The target is a bacterial acyl carrier protein.

Target sequence: MMSLEQVFANALGIELATVNDALAYNSIPQWDSVAHMGLIAQLEDAYGMLLDTDDIIDMSSVGKAREILAKYDVVL

Starting nanobody, numbered sequentially along the chain: QVQLQESGGGLVQAGGSLRLSCAASGNIFSFDVVGWYRQAPGKEREFVAGINSRRTVYADSVKGRFTISRDNAKNTVYLQMNSLKPEDTAVYYCAAFDFPPKDDYWGQGTQVTVSS

The structures and binding effects described here may be plausible, but all are computed and none has been measured.

## Variant 1: P100S

P100, in the binder's CDR3, has no lasting contact with the target. With P100S, the binder is expected to bind more tightly, and the variant becomes the working design.

The serine makes no lasting contact either, so the interface offers no direct explanation. Removing the proline ring may let the loop settle more comfortably.

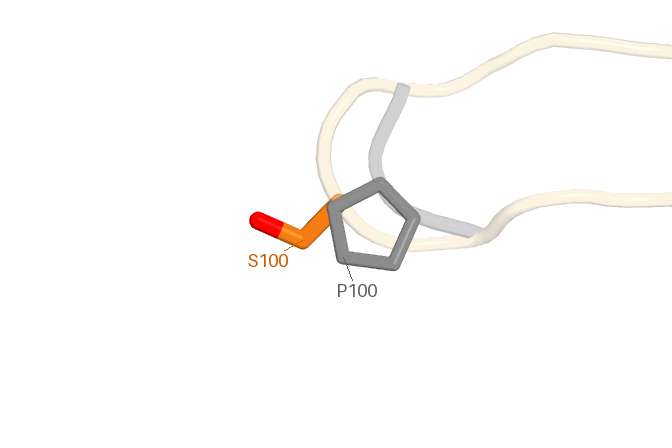
P100S, with the old side chain in gray and the new one in orange; target residues, blue in these close-ups, are too distant to appear. Dashes in these pictures mark polar contacts in a single prediction; the text counts only contacts that most of the models share.

## Variant 2: V57L

V57, in CDR2, rests against the target's V34. The V57L variant is predicted to perform worse than the working design, so valine stays.

Leucine still meets V34, but the binder's R54 loses its salt bridge to target D32, and its R55 comes away from V34. In this setting, the longer side chain may disturb the neighboring arginines.

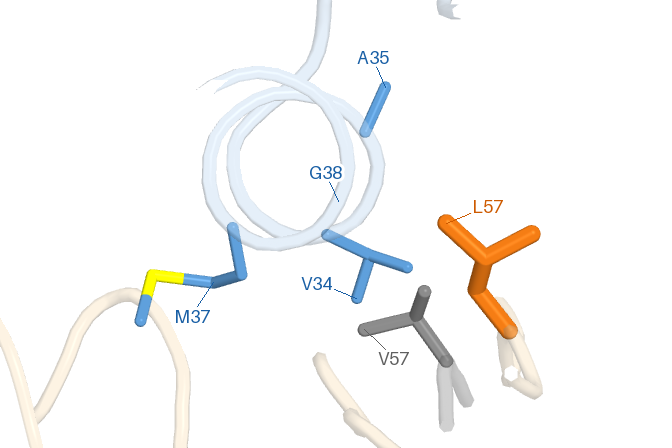
V57L beside target V34, A35, M37 and G38.

## Variant 3: V57I and F97K

V57I changes the same contact with target V34, while F97K replaces a CDR3 ring lying against target M37 and I57. The modelled interface is plausibly far less stable, and neither mutation is kept.

No reliable binding pose emerges. The mutations are not separated here, but lysine is the likelier culprit, since it brings a charge to a hydrophobic patch.

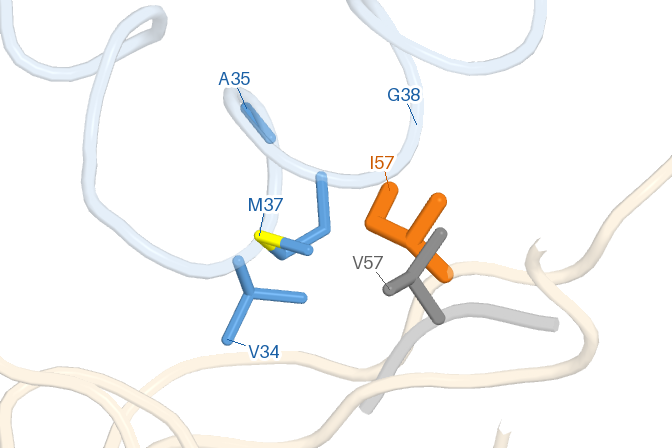
V57I with target V34, A35, M37 and G38.

## Variant 4: D103I

D103, in CDR3, only grazes the target's I57. With D103I, the predicted interaction is essentially unaffected, and the working design keeps aspartate.

Isoleucine is just as marginal a contact, and the binder's Y37 loses its packing against target M37. Position 103 probably sits too far out for a hydrophobic side chain to bury useful surface.

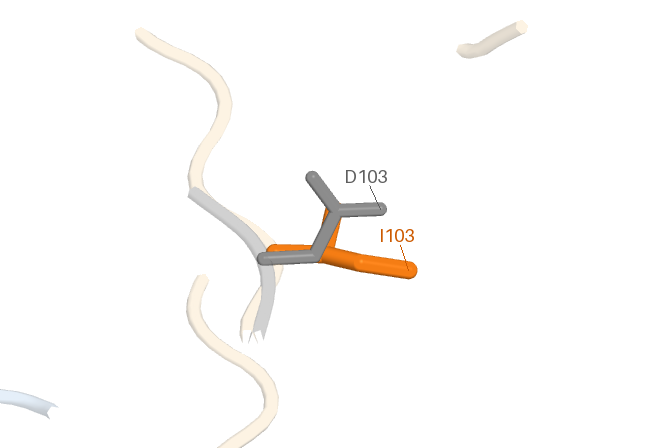
D103I, with no target residue near enough to be drawn.

## Variant 5: G50L and K102R

G50, in CDR2, just brushes target V34. K102, in CDR3, lies against target I57 and D58 and forms a salt bridge with the latter. With G50L and K102R, the binder is expected to bind much less tightly, and both are dropped.

The complex cannot be modelled with confidence. Arginine preserves the charge, whereas leucine adds bulk where there was no side chain, so I suspect crowding at position 50, though the pair cannot settle that.

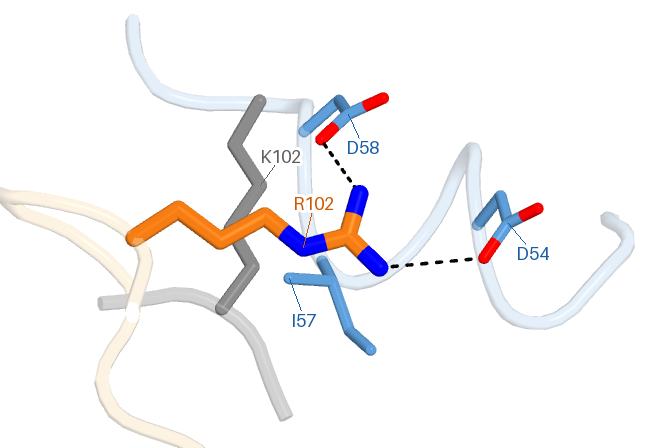
K102R alongside target D54, I57 and D58.

## Variant 6: D98S and P101E

Both mutations fall in CDR3, where D98 skims the target's I57 and P101 has no persistent contact. The double variant is predicted to outperform the working design, and both mutations carry forward.

S98 remains at the fringe of I57, and E101 finds no steady partner. Net charge is unchanged, and the contacts do not account for the gain. Loop conformation may be responsible, but neither mutation can be credited individually.

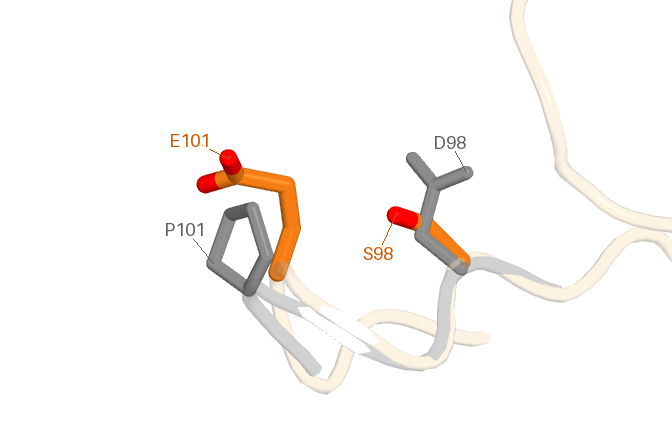
D98S and P101E, with no target residue within drawing range.

## Variant 7: F97D

This variant changes only F97, the binder's ring against target M37 and I57. After F97D, the computed interface is plausibly far less stable, so phenylalanine remains.

Again there is no trustworthy pose. Aspartate gives up the ring's nonpolar surface and would be costly to strip of water. Taken with the F97K-containing variant, this suggests that the patch tolerates neither sign of charge.

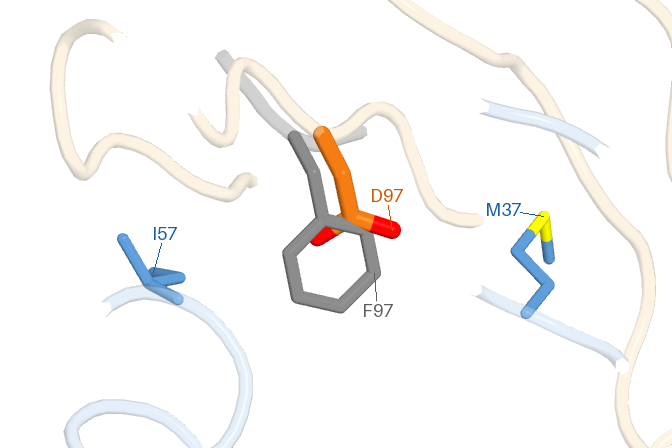
F97D next to target M37 and I57.

## Variant 8: I51V

I51, in CDR2, makes only glancing contact with the target's V34. The modelled interaction is about the same with I51V, and the mutation is not adopted.

Valine touches V34 just as lightly. Both side chains are hydrophobic and beta-branched, and the carbon removed apparently contributes little to the interface.

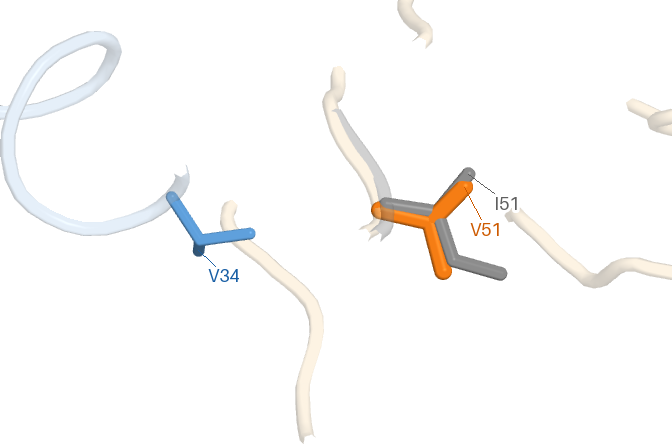
I51V near target V34.

## Variant 9: D32S and K102I

The binder's D32, in CDR1, makes a backbone hydrogen bond to target S33, while its K102 lies on target I57 and pairs with D58. With D32S and K102I, binding is expected to be much weaker, and the working design stands.

Serine keeps the backbone bond and isoleucine keeps the I57 contact, but the D58 salt bridge is gone. A new hydrogen bond from binder R55 to the backbone of target Q30 does not make up the difference. The lost ion pair is the likeliest cause, although D32S may contribute.

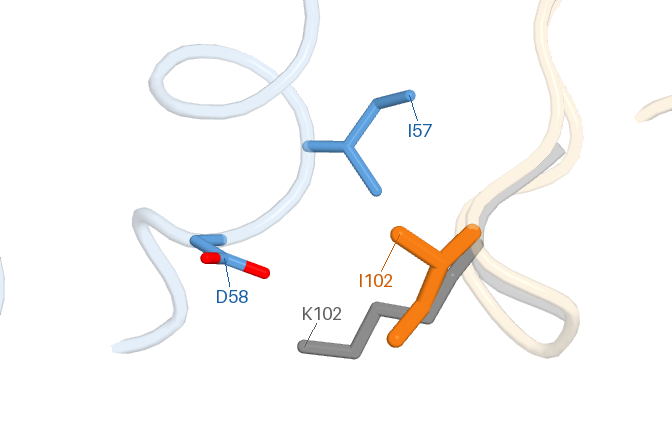
K102I with target I57 and D58.

## Variant 10: G50P

Here the binder's G50, at the very edge of target V34, is changed alone. The G50P variant performs far worse than the working design in the prediction, so glycine is retained.

Proline now presses against target M37, but an added contact need not be favorable. Its ring could crowd the methionine or distort the binder's strand. Together with the G50L-containing variant, this suggests that position 50 needs to stay small.

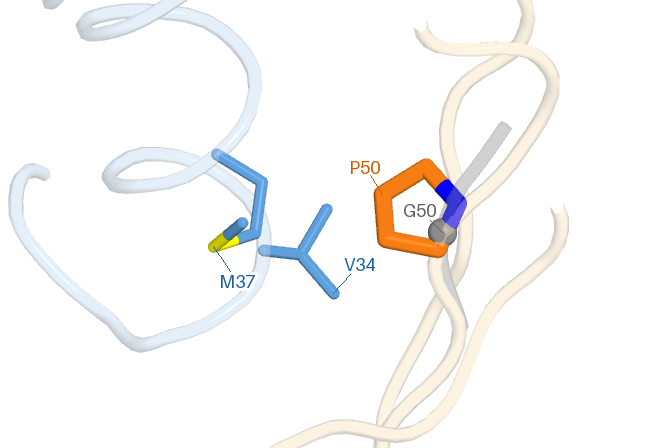
G50P beside target V34 and M37.

## Variant 11: R55F and V57H

In CDR2, R55 forms a salt bridge with the target's D32, and both R55 and V57 lean on target V34. After R55F and V57H, the modelled interface is plausibly less stable, and neither is carried forward.

F55 lies against target D32 and V34, and H57 reaches V34 and G38. Packing survives, but phenylalanine cannot balance the aspartate's charge. That probably matters, though the histidine's share is unknown.

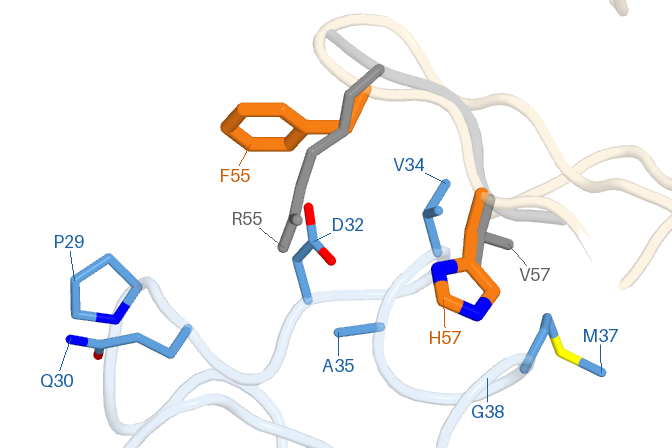
R55F and V57H among target residues including D32, V34, M37 and G38.

## Variant 12: D104G

D104, in CDR3, contacts target I57 but also holds its negative charge close to target D54. The interaction is predicted to benefit from D104G, which joins the working design.

Glycine hardly reaches target T53 and I57, so relief of repulsion is the probable gain. Other contacts shift too. The binder's Y37 gains a hydrogen bond to the backbone of target M37, and its E44 meets target D45 and G48. Meanwhile, binder F47, F97 and W106 lose their packing on target A41, I57 and T53, respectively.

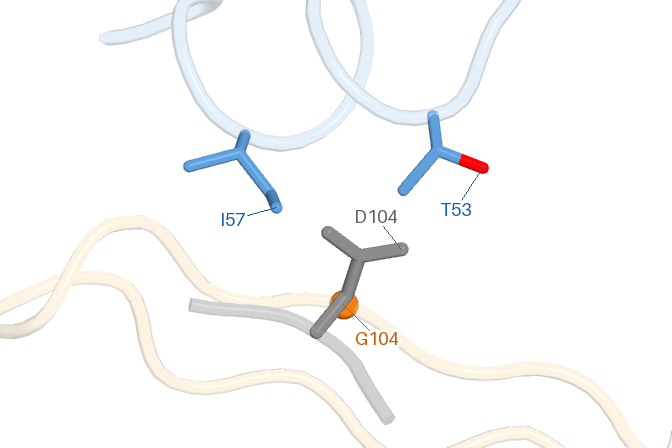
D104G near target T53 and I57.

## Variant 13: R55H

The binder's R55, paired with target D32 and resting on V34, is now mutated by itself. With R55H, the binder is expected to bind far less tightly, so arginine stays.

Histidine keeps the V34 contact but loses the salt bridge. Binder Y37 also loses its hydrogen bond, and the packing of binder E44, F47 and F97 rearranges. Histidine is shorter and mostly neutral, so this and the R55F-containing variant both point to a need for positive charge within reach of target D32.

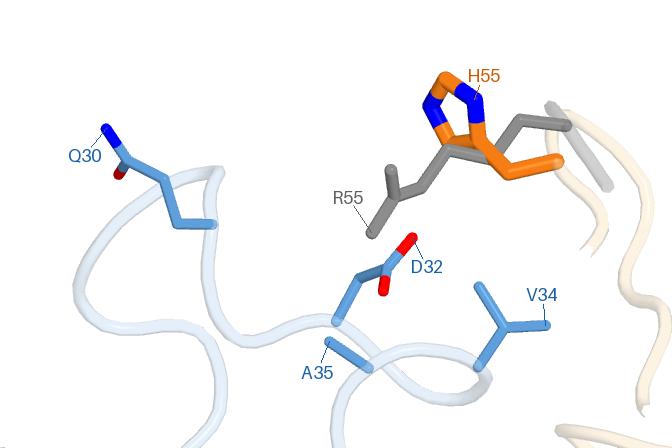
R55H with target Q30, D32, V34 and A35.

## Variant 14: I28L and V57L

I28, in CDR1, has no stable contact with the target, while V57 still sits on target V34. This variant is predicted to do better than the working design, and both leucines are kept.

L28 stays off the interface, L57 keeps the V34 contact, and binder E44 leaves target G48. None of this explains the gain. V57L alone was unfavorable earlier, so the difference could come from I28L or from the CDR3 mutations accumulated since.

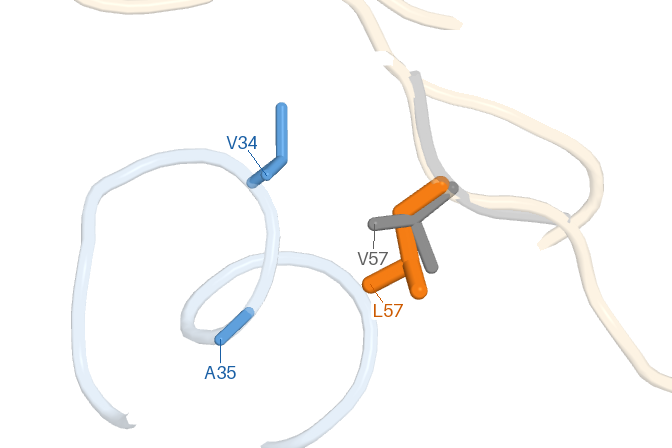
V57L against target V34 and A35.

## Variant 15: D103E and G104Y

In the binder's CDR3, D103 grazes target I57, and G104 lightly touches T53 and I57. With D103E and G104Y, the computed interface is plausibly less stable, and both are set aside.

E103 remains peripheral. Y104 lies against target T53 and D54 and hydrogen-bonds to D54, while binder F97 trades target I56 for I57. Despite its new contacts, the bulky ring may prevent CDR3 from seating well, although an effect of E103 cannot be excluded.

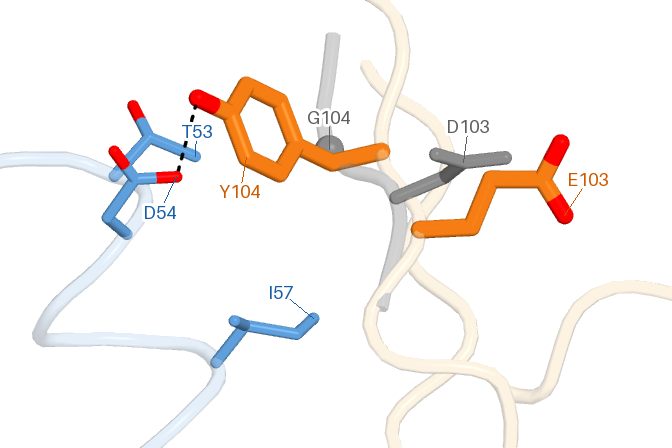
G104Y and D103E with target T53, D54 and I57.

## Variant 16: N52Y

N52, in CDR2, hydrogen-bonds to the target's D32 and S33 and nestles against V34. The predicted interaction suffers badly with N52Y, and asparagine is retained.

The variant has no dependable docked position. A small amide seems well matched to this polar spot, whereas tyrosine is probably too large to fit and cannot put its hydroxyl where the amide was.

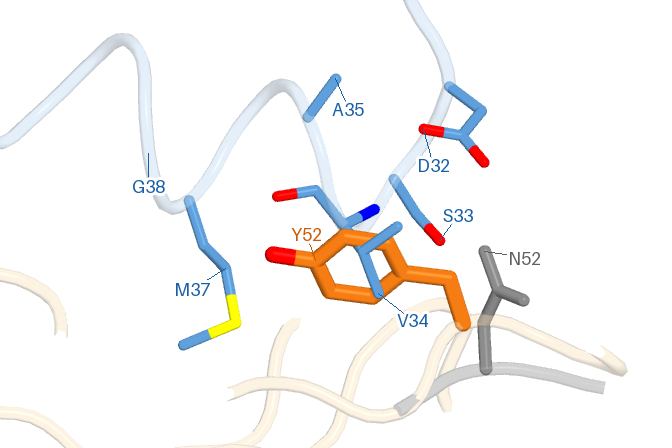
N52Y laid onto the earlier design's pose, with target residues including D32, S33, V34 and M37.

## Variant 17: V33L

The binder's V33, in CDR1, fits against target S33, V34 and M37. With V33L, binding is expected to be much weaker, so valine stays.

Leucine touches the same residues, but binder F97 loses M37 and picks up target T53 and I57. The extra length may push the ring off the methionine, which suggests that size matters here as much as hydrophobicity.

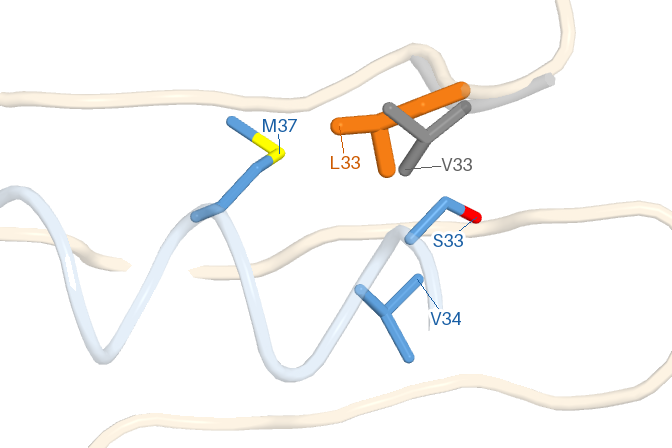
V33L against target S33, V34 and M37.

## Variant 18: L57Y

The binder's L57 rests on the target's V34. The L57Y variant is predicted to fall short of the working design, which keeps leucine.

Tyrosine covers target V34 and A35, and binder Y37 gains a contact with target A41. More contact again brings no advantage, and the reason is unclear. As in the V57H-containing variant, a polar ring may be a poor match for this small nonpolar surface.

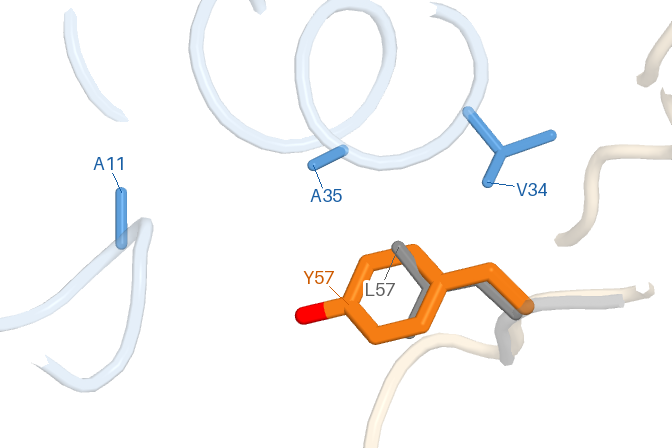
L57Y with target A11, V34 and A35.

## What the target asks of a binder

The best design is variant 14, carrying I28L, V57L, D98S, P100S, P101E and D104G. It is predicted to bind far better than the starting nanobody, and its interface is modelled with confidence.

Final sequence: QVQLQESGGGLVQAGGSLRLSCAASGNLFSFDVVGWYRQAPGKEREFVAGINSRRTLYADSVKGRFTISRDNAKNTVYLQMNSLKPEDTAVYYCAAFSFSEKDGYWGQGTQVTVSS

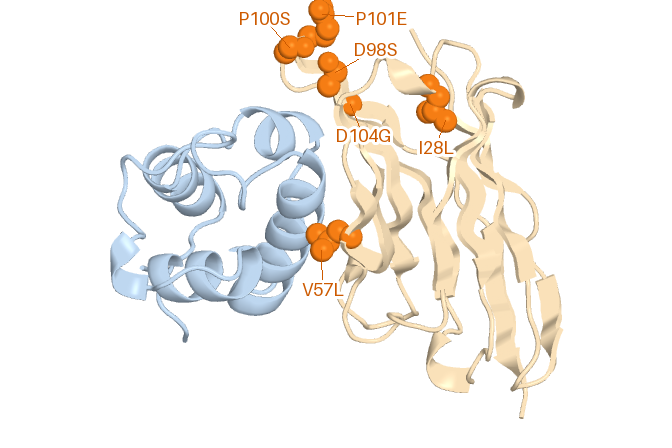
The final complex, with the target in pale blue, the binder in pale orange and the side chains that differ from the start as orange spheres.

The predictions favor a close hydrophobic fit around the target's V34 and M37. On the binder, that means valine at 33, a nonpolar ring at 97 and room left by glycine at 50. Position 57 seems to suit a modest aliphatic side chain, with the choice of valine or leucine depending on the rest of the sequence.

Around this core, they favor positive charges facing the target's acids, with binder R55 at D32 and K102 at D58. The binder's N52 supplies compact hydrogen bonding to target D32 and S33. Glycine is preferred at binder position 104, near target D54, and removing CDR3 prolines accompanied gains that the contacts leave unexplained.

Other modelled contacts were never probed by mutation. The binder's F99 lies against target Y25, S33, H36 and I57. From the framework, Y37 and F47 cover target M37, W106 hydrogen-bonds to T53, and R45 pairs with target E44 while contacting L50 and the backbone of L51.

The predictions argue against putting a charge at binder position 97, placing an acid beside target D54, giving up the salt bridges at 55 and 102, or adding bulk at 33, 50 and 52. They favor preserving fit and charge pairing over simply adding contacts.